Student: The target is a DUF4258 domain-containing protein from Candidatus Methanoperedens nitroreducens.

Target sequence: MDFDCSQHAEMKLKERKISKSEAEDIIKNPESVFLDIETGNLVAVGERKSRPGHRLIIVYSSGERIKLITVIDTSRMEIIKMREKRGRWVRIK

Starting minibinder sequence: MSDDERFERALRALLEFARREGYTPEEVAEVVRYLARSQAAKGVPYERLKRRLLGVPLVFARYPDDPELILAVFEAMGEALREYKASQ

Backbone model:
Amino acid sequence: MDFDCSQHAEMKLKERKISKSEAEDIIKNPESVFLDIETGNLVAVGERKSRPGHRLIIVYSSGERIKLITVIDTSRMEIIKMREKRGRWVRIK
Amino acid sequence: MSDDERFERALRALLEFARREGYTPEEVAEVVRYLARSQAAKGVPYERLKRRLLGVPLVFARYPDDPELILAVFEAMGEALREYKASQ
């Protein structure tokens, strides 16, 4: 799977101390995937194996090449549930 | 960008994801039906939802070699619209 990471996304990965391989693994084998209706971006969610109790929320765009847009590390599922409840994120996997 | 244009962009992303993941036409239809129902539950007026879903055939103009997918999506959209109208 071809994989791009913008300069902004690389900065976010470094800032949150997330390896690129962690993000790639979650995109390849996610717990769930959402469609962000407002942006058209995809959102992959998966457990952060290096930090038990945490999940990574990986925002990326689809196309010929996958482009990583940003990453969020969270121990709270509330942000995911809220955006799904409001209809902004629609679960597609 | 208008809300209708955002919806079309999102639907294109859904279809590209489904193609990449190898979804069957039935699996795509199921997700499209869920998407349509989520818009209805969000309170999108019936006539606006109908207009948004009717725009999908224009998106499929770029995928003319998959008529089973197109029909499955149309049937899913029609089902969701009929359910929404019946609930009002």

Tutor: Every structure and every effect on binding here is a computational prediction, not a measurement.

Student: The first candidate is E21D, in helix 1 of the binder, where E21 forms a salt bridge with target K93. What happens?

Tutor: It is predicted to bind much more weakly, and no reliable complex emerges. Aspartate keeps the negative charge but is one methylene shorter, so reaching K93 probably matters as well as having the opposite charge. The starting design remains the baseline.

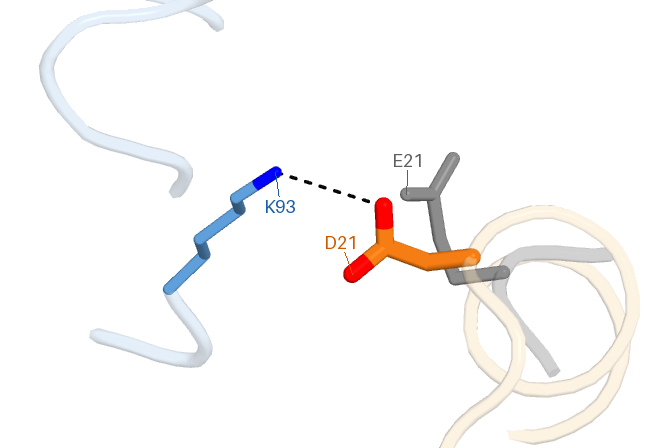
E21D beside target K93, with the old side chain in gray, the new one in orange and the target residue in blue. In every panel, a dashed line is a polar contact in that particular model; a bond that most other predictions lack is treated as absent in the text.

Student: Binder A10, also in helix 1, rests against target L35 and I37. What about A10G?

Tutor: Predicted binding is far weaker, and the binder's placement becomes uncertain. Glycine removes the methyl group that meets those hydrophobic side chains, and it also tends to destabilize helices. Either could explain the loss.

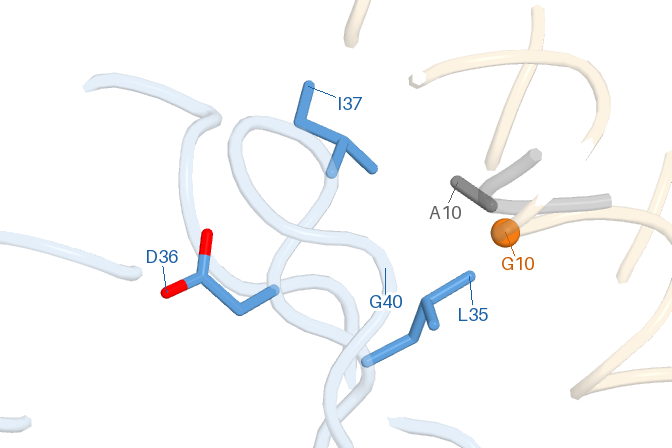
A10G with target L35, D36, I37 and G40.

Student: F17 in helix 1 nestles among target V33, L42, I92 and K93. How does F17L fare?

Tutor: This candidate is predicted to bind much more weakly, with no dependable docking. Leucine is still hydrophobic, but it is smaller and lacks the flat ring, so it probably cannot span the same patch.

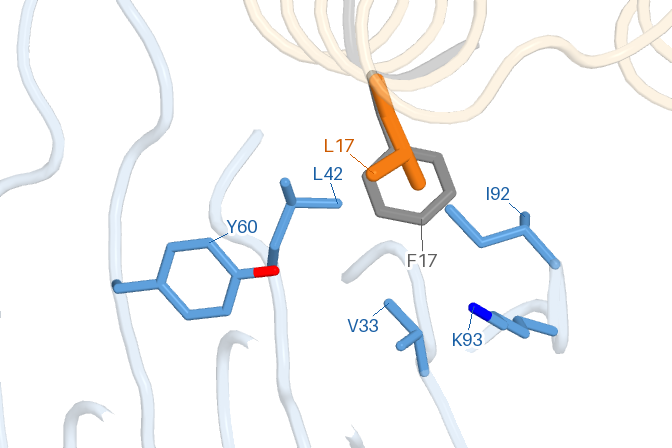
F17L among target V33, L42, Y60, I92 and K93.

Student: Next is A13L+L14V+E16I+R20F, all in helix 1. A13 grazes target L35 and G40, L14 lies against I92, E16 brushes S62 and G63, and R20 hydrogen bonds to the G63 backbone.

Tutor: Together they give far weaker predicted binding and no trustworthy complex. Phenylalanine cannot supply arginine's hydrogen bond, and valine may fall short of target I92, but the four effects cannot be separated.

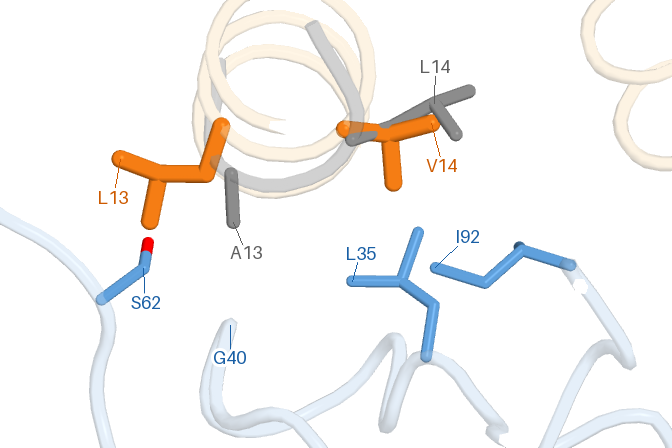
A13L+L14V laid onto the baseline's pose, near target L35, G40, S62 and I92.

Student: What about R6H+A10N+E21M+L35I? In helix 1, R6 leans on target E38, A10 meets target L35 and I37, and E21 pairs with K93. The binder's own L35, in helix 2, contacts target I37 and V90.

Tutor: The candidate is predicted to bind much more weakly, and its position on the target is unresolved. Methionine cannot form the salt bridge, and asparagine brings a polar amide to a hydrophobic contact. Both are plausible causes, though neither is isolated.

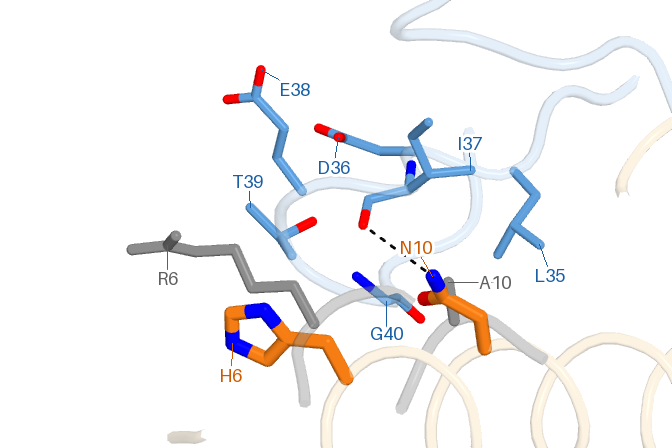
R6H+A10N along target L35 through G40.

Student: Then comes A13L+E16Q+R20I+E21V. Binder A13 and E16 touch the target only lightly, while R20 bonds to its G63 backbone and E21 pairs with its K93.

Tutor: Binding is again expected to be far weaker, with no clear bound arrangement. Isoleucine and valine cannot make those polar interactions, and their β-branched side chains are less favorable in a helix, which may add to the cost.

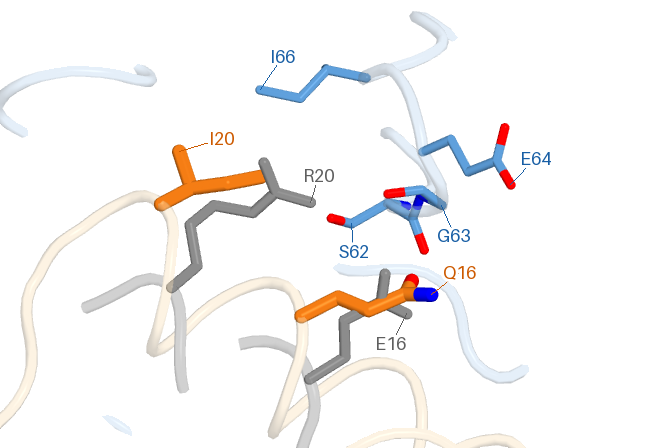
E16Q+R20I near target S62, G63, E64 and I66.

Student: And R6V+A10L+A13R+L35A? Binder R6 contacts target E38, A10 and A13 lie by target L35, and binder L35 meets target I37 and V90.

Tutor: The prediction is much weaker binding, without a credible complex. Larger residues at binder positions 10 and 13 might crowd the target, while alanine at 35 offers less hydrophobic surface. The baseline is still the starting design.

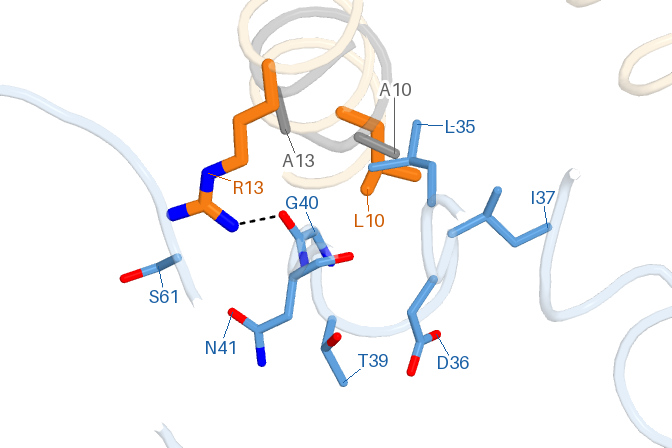
A10L+A13R near target L35, I37, T39 and G40.

Student: Y34, in the binder's helix 2, lies against target V90. What does Y34R do?

Tutor: It is predicted to bind much more tightly and becomes the baseline. R34 lies along target R91 and hydrogen bonds to its backbone, despite the nearby like charges. Elsewhere, binder R9, S38 and K42 gain contacts with target T39, G87 and I37 respectively, while binder L35 loosens from I37 and V90. The backbone bond may anchor helix 2 to this target strand, and together with the new contacts it apparently outweighs any repulsion.

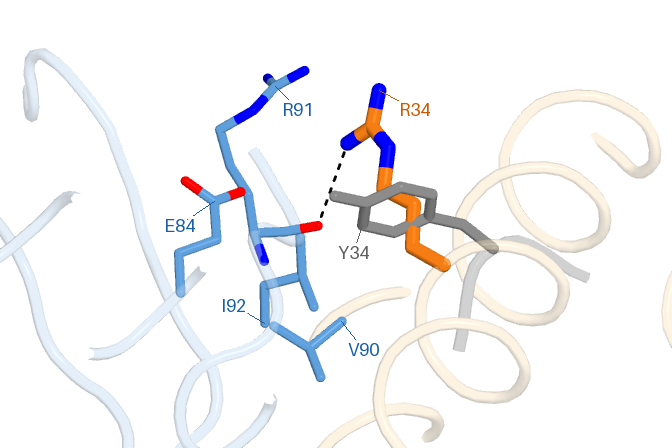
Y34R with target E84, V90, R91 and I92.

Student: On top of Y34R comes L35F+Q39I+K42Q+I70T. In helix 2, L35 now only skims target I37 and V90, and Q39 skims I37. K42 contacts target I37 and G87 and forms a salt bridge with E38. I70, in helix 4, has no lasting target contact.

Tutor: This one is predicted to bind more tightly, so all four substitutions join the baseline. Binder F35 sits against target L35 and I37, and I39 also meets I37. Q42 loses the salt bridge, T70 makes no consistent contact, and binder R9 and R34 lose their packing against target T39 and R91, although R34 keeps its hydrogen bond. Better hydrophobic coverage around target I37 is a likely reason, but no single substitution can take the credit.

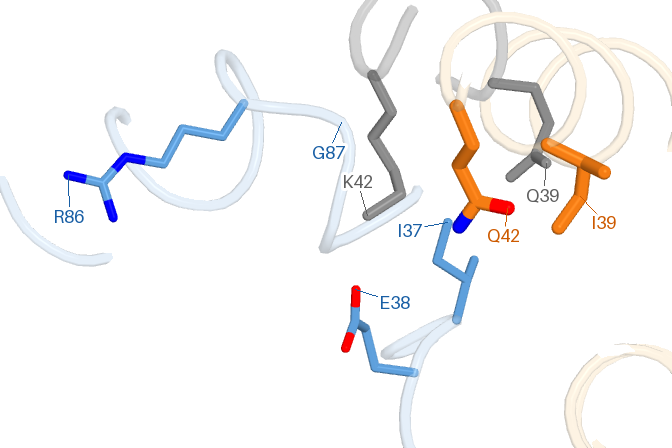
Q39I+K42Q with target I37, E38, R86 and G87.

Student: Binder P45 is in a loop and makes no regular contact with the target. What about P45S?

Tutor: It is predicted to bind more weakly than the baseline. Serine does not engage the target either, so contacts don't explain this. Proline's rigidity may help shape the loop after helix 2.

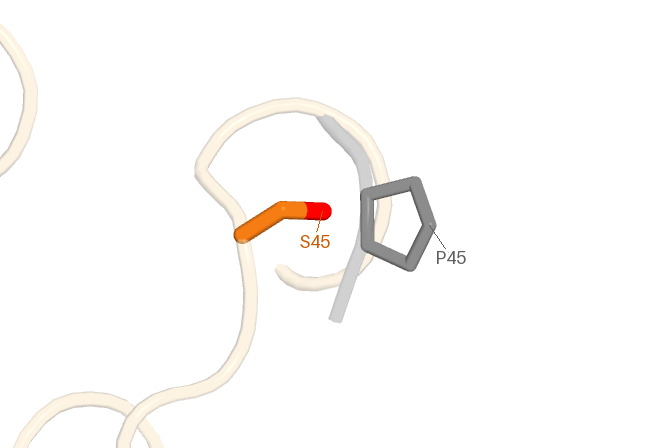
P45S, with no target residue close enough to draw.

Student: R37 in the binder's helix 2 also lacks a persistent target contact. How does R37E do?

Tutor: Much weaker binding is predicted, although E37 likewise has no stable partner on the target. The contacts offer no explanation. Reversing the charge might disturb longer-range electrostatics or interactions within the binder.

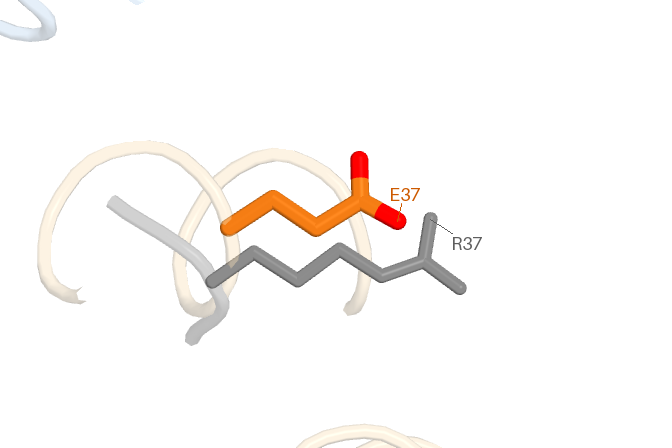
R37E, with no target residue within drawing range.

Student: What about A40V, at another helix 2 position with no sustained target contact?

Tutor: The candidate is predicted to bind more weakly. V40 does not engage the target, and binder Q42 gains a contact with target I37, which doesn't account for a loss. Valine may simply suit this helix less well than alanine.

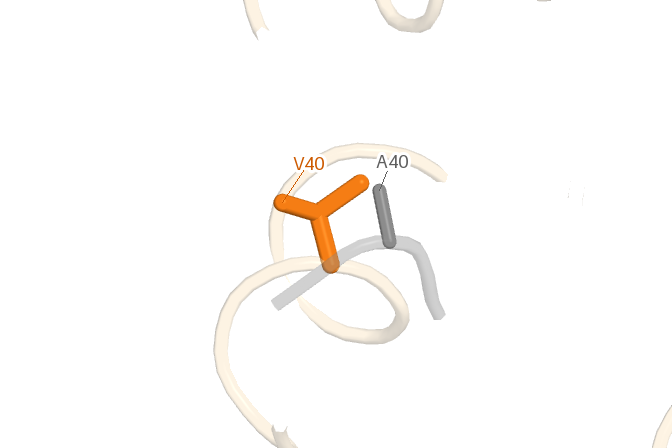
A40V, with no target residue near enough to show.

Student: Next is R6H+R9T+F17K+R34F. Binder R6 now brushes target I37 and E38, R9 rests on G40, F17 covers the patch around V33, L42 and I92, and R34 bonds to the R91 backbone.

Tutor: Predicted binding is far weaker, and no convincing complex forms. Lysine would put a charge on a hydrophobic patch beside target K93, and phenylalanine at 34 has no side-chain hydrogen bond donor. Either might be costly.

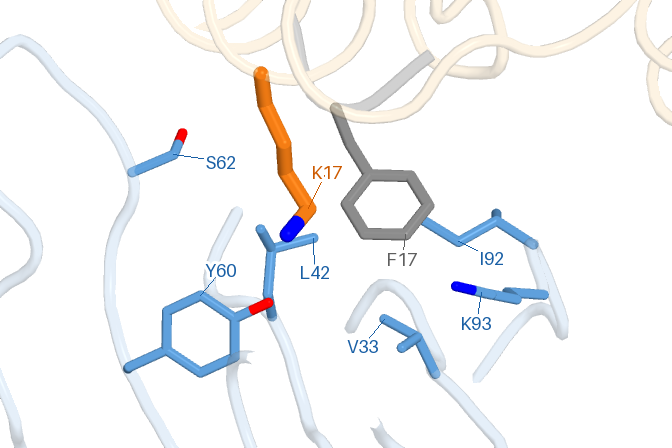
F17K laid onto the baseline's pose, among target V33, L42, I92 and K93.

Student: L14 in helix 1 lies against target I92. What does L14F do alone?

Tutor: It is predicted to bind much more weakly. Yet F14 still meets I92, binder F35 gains a contact with target V90, and Q42 gains a hydrogen bond to the target's G87 backbone. The contacts don't explain the drop, though the larger ring might strain the packing. Extra contacts need not mean a better interface.

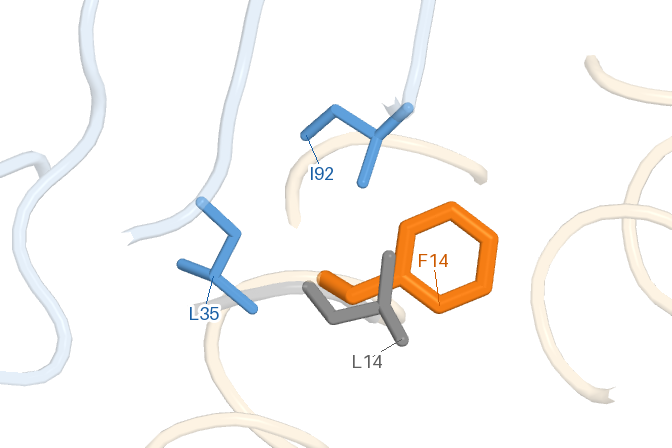
L14F beside target L35 and I92.

Student: How about E16L+F17W+R20S+Y23F? Binder E16 and R20 lightly touch the target around S62, F17 occupies its hydrophobic patch, and Y23, in a loop, hydrogen bonds to the backbone of target I92.

Tutor: This combination is expected to bind far more weakly, and its docking is uncertain. Tryptophan may be too bulky for the patch, and Y23F removes the hydroxyl that probably makes the backbone bond.

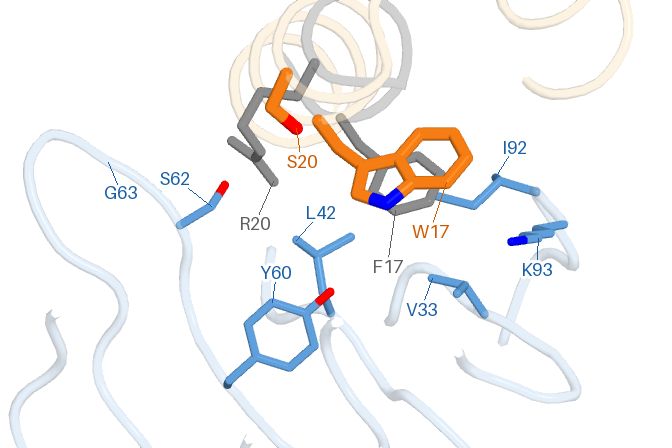
F17W+R20S near target V33, L42, S62, G63 and I92.

Student: And A13N+F17M+R20L+S38D? Besides F17 on its patch, binder A13 grazes target L35 and G40, and R20 grazes L42, S62 and G63. S38, in helix 2, touches target G87 and hydrogen bonds to its backbone.

Tutor: Here too the prediction is much weaker binding, with no settled placement. Methionine lacks the ring's flat surface, and aspartate, unlike serine, normally cannot donate a side-chain hydrogen bond. Both may contribute.

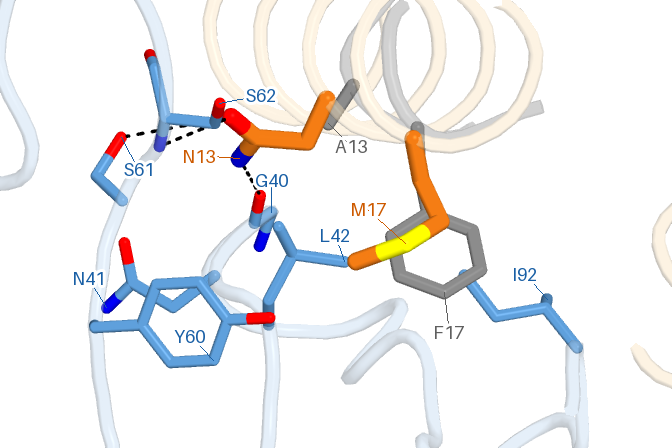
A13N+F17M near target G40, L42, Y60 and I92.

Student: What of L14F+E16I+E21L+I39R? Binder L14 meets target I92, E16 skims S62, E21 pairs with K93, and I39 rests on I37.

Tutor: It is predicted to bind far more weakly, leaving no reliable contacts to inspect. L14F is already unfavorable alone. Losing the salt bridge and placing a charge by target I37 could add to that.

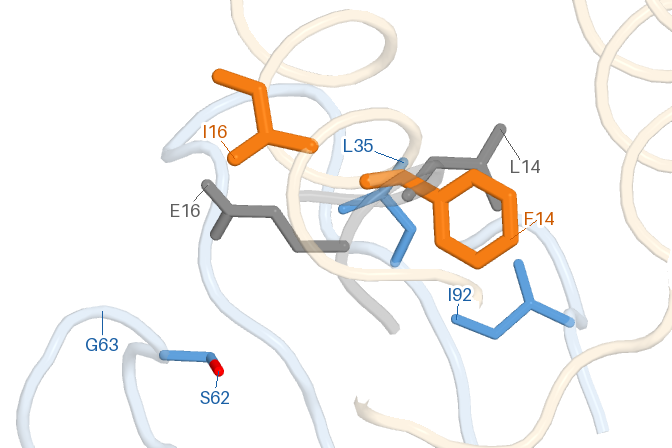
L14F+E16I with target L35, S62, G63 and I92.

Student: Then there is F17V+R20N+Y23W+S38I. Binder F17 covers its patch, R20 sits loosely by target L42, S62 and G63, and Y23 and S38 bond to the backbones of target I92 and G87.

Tutor: Much weaker binding is predicted, and the complex is poorly defined. Valine probably covers too little of the patch, while the substitutions at 23 and 38 could disrupt both backbone bonds. Their separate shares are unknown.

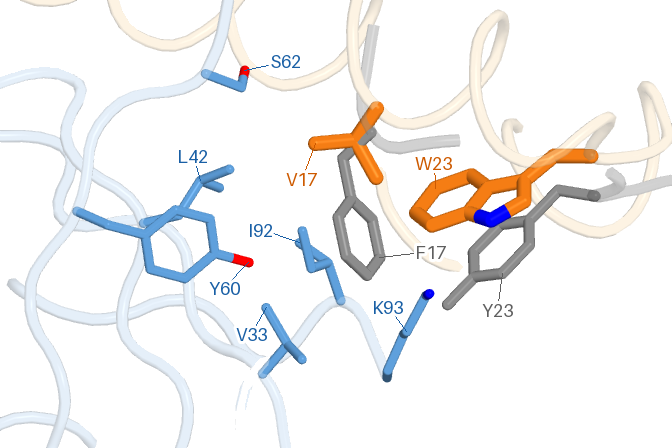
F17V+Y23W among target V33, L42, Y60, I92 and K93.

Student: Which design comes out best overall?

Tutor: The one carrying Y34R+L35F+Q39I+K42Q+I70T. It is predicted to bind much more tightly than the starting design, with a confidently modelled interface.

Its sequence: MSDDERFERALRALLEFARREGYTPEEVAEVVRRFARSIAAQGVPYERLKRRLLGVPLVFARYPDDPELTLAVFEAMGEALREYKASQ

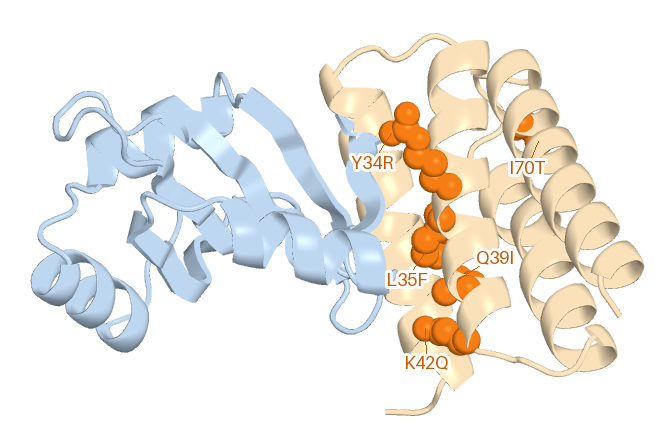
The whole final complex, with the target in pale blue, the binder in pale orange and the side chains that differ from the start as orange spheres.

Student: So what does this target want from a binder?

Tutor: The predictions favor closely fitted hydrophobic side chains over the target's strands and its I37 loop. On the binder, that means phenylalanine at 17 against target V33, L42 and I92, leucine at 14 against I92, and alanine at 10 against I37. Binder V31 also meets I92 but is never varied. F35 and I39 cover the area around target I37, though their support comes from a combined candidate.

Around this core, the predictions favor polar groups with enough reach: glutamate at 21 for target K93, and arginine at 34 for the R91 backbone, the clearest single gain. Binder Y23 and S38 add bonds to the target backbone at I92 and G87, though neither is tested alone.

The predictions argue against shrinking binder positions 10, 17 or 21, enlarging 14 to phenylalanine, or replacing several of these anchors at once. They also favor keeping binder R37, A40 and P45, since even a residue with no lasting target contact can matter to predicted binding.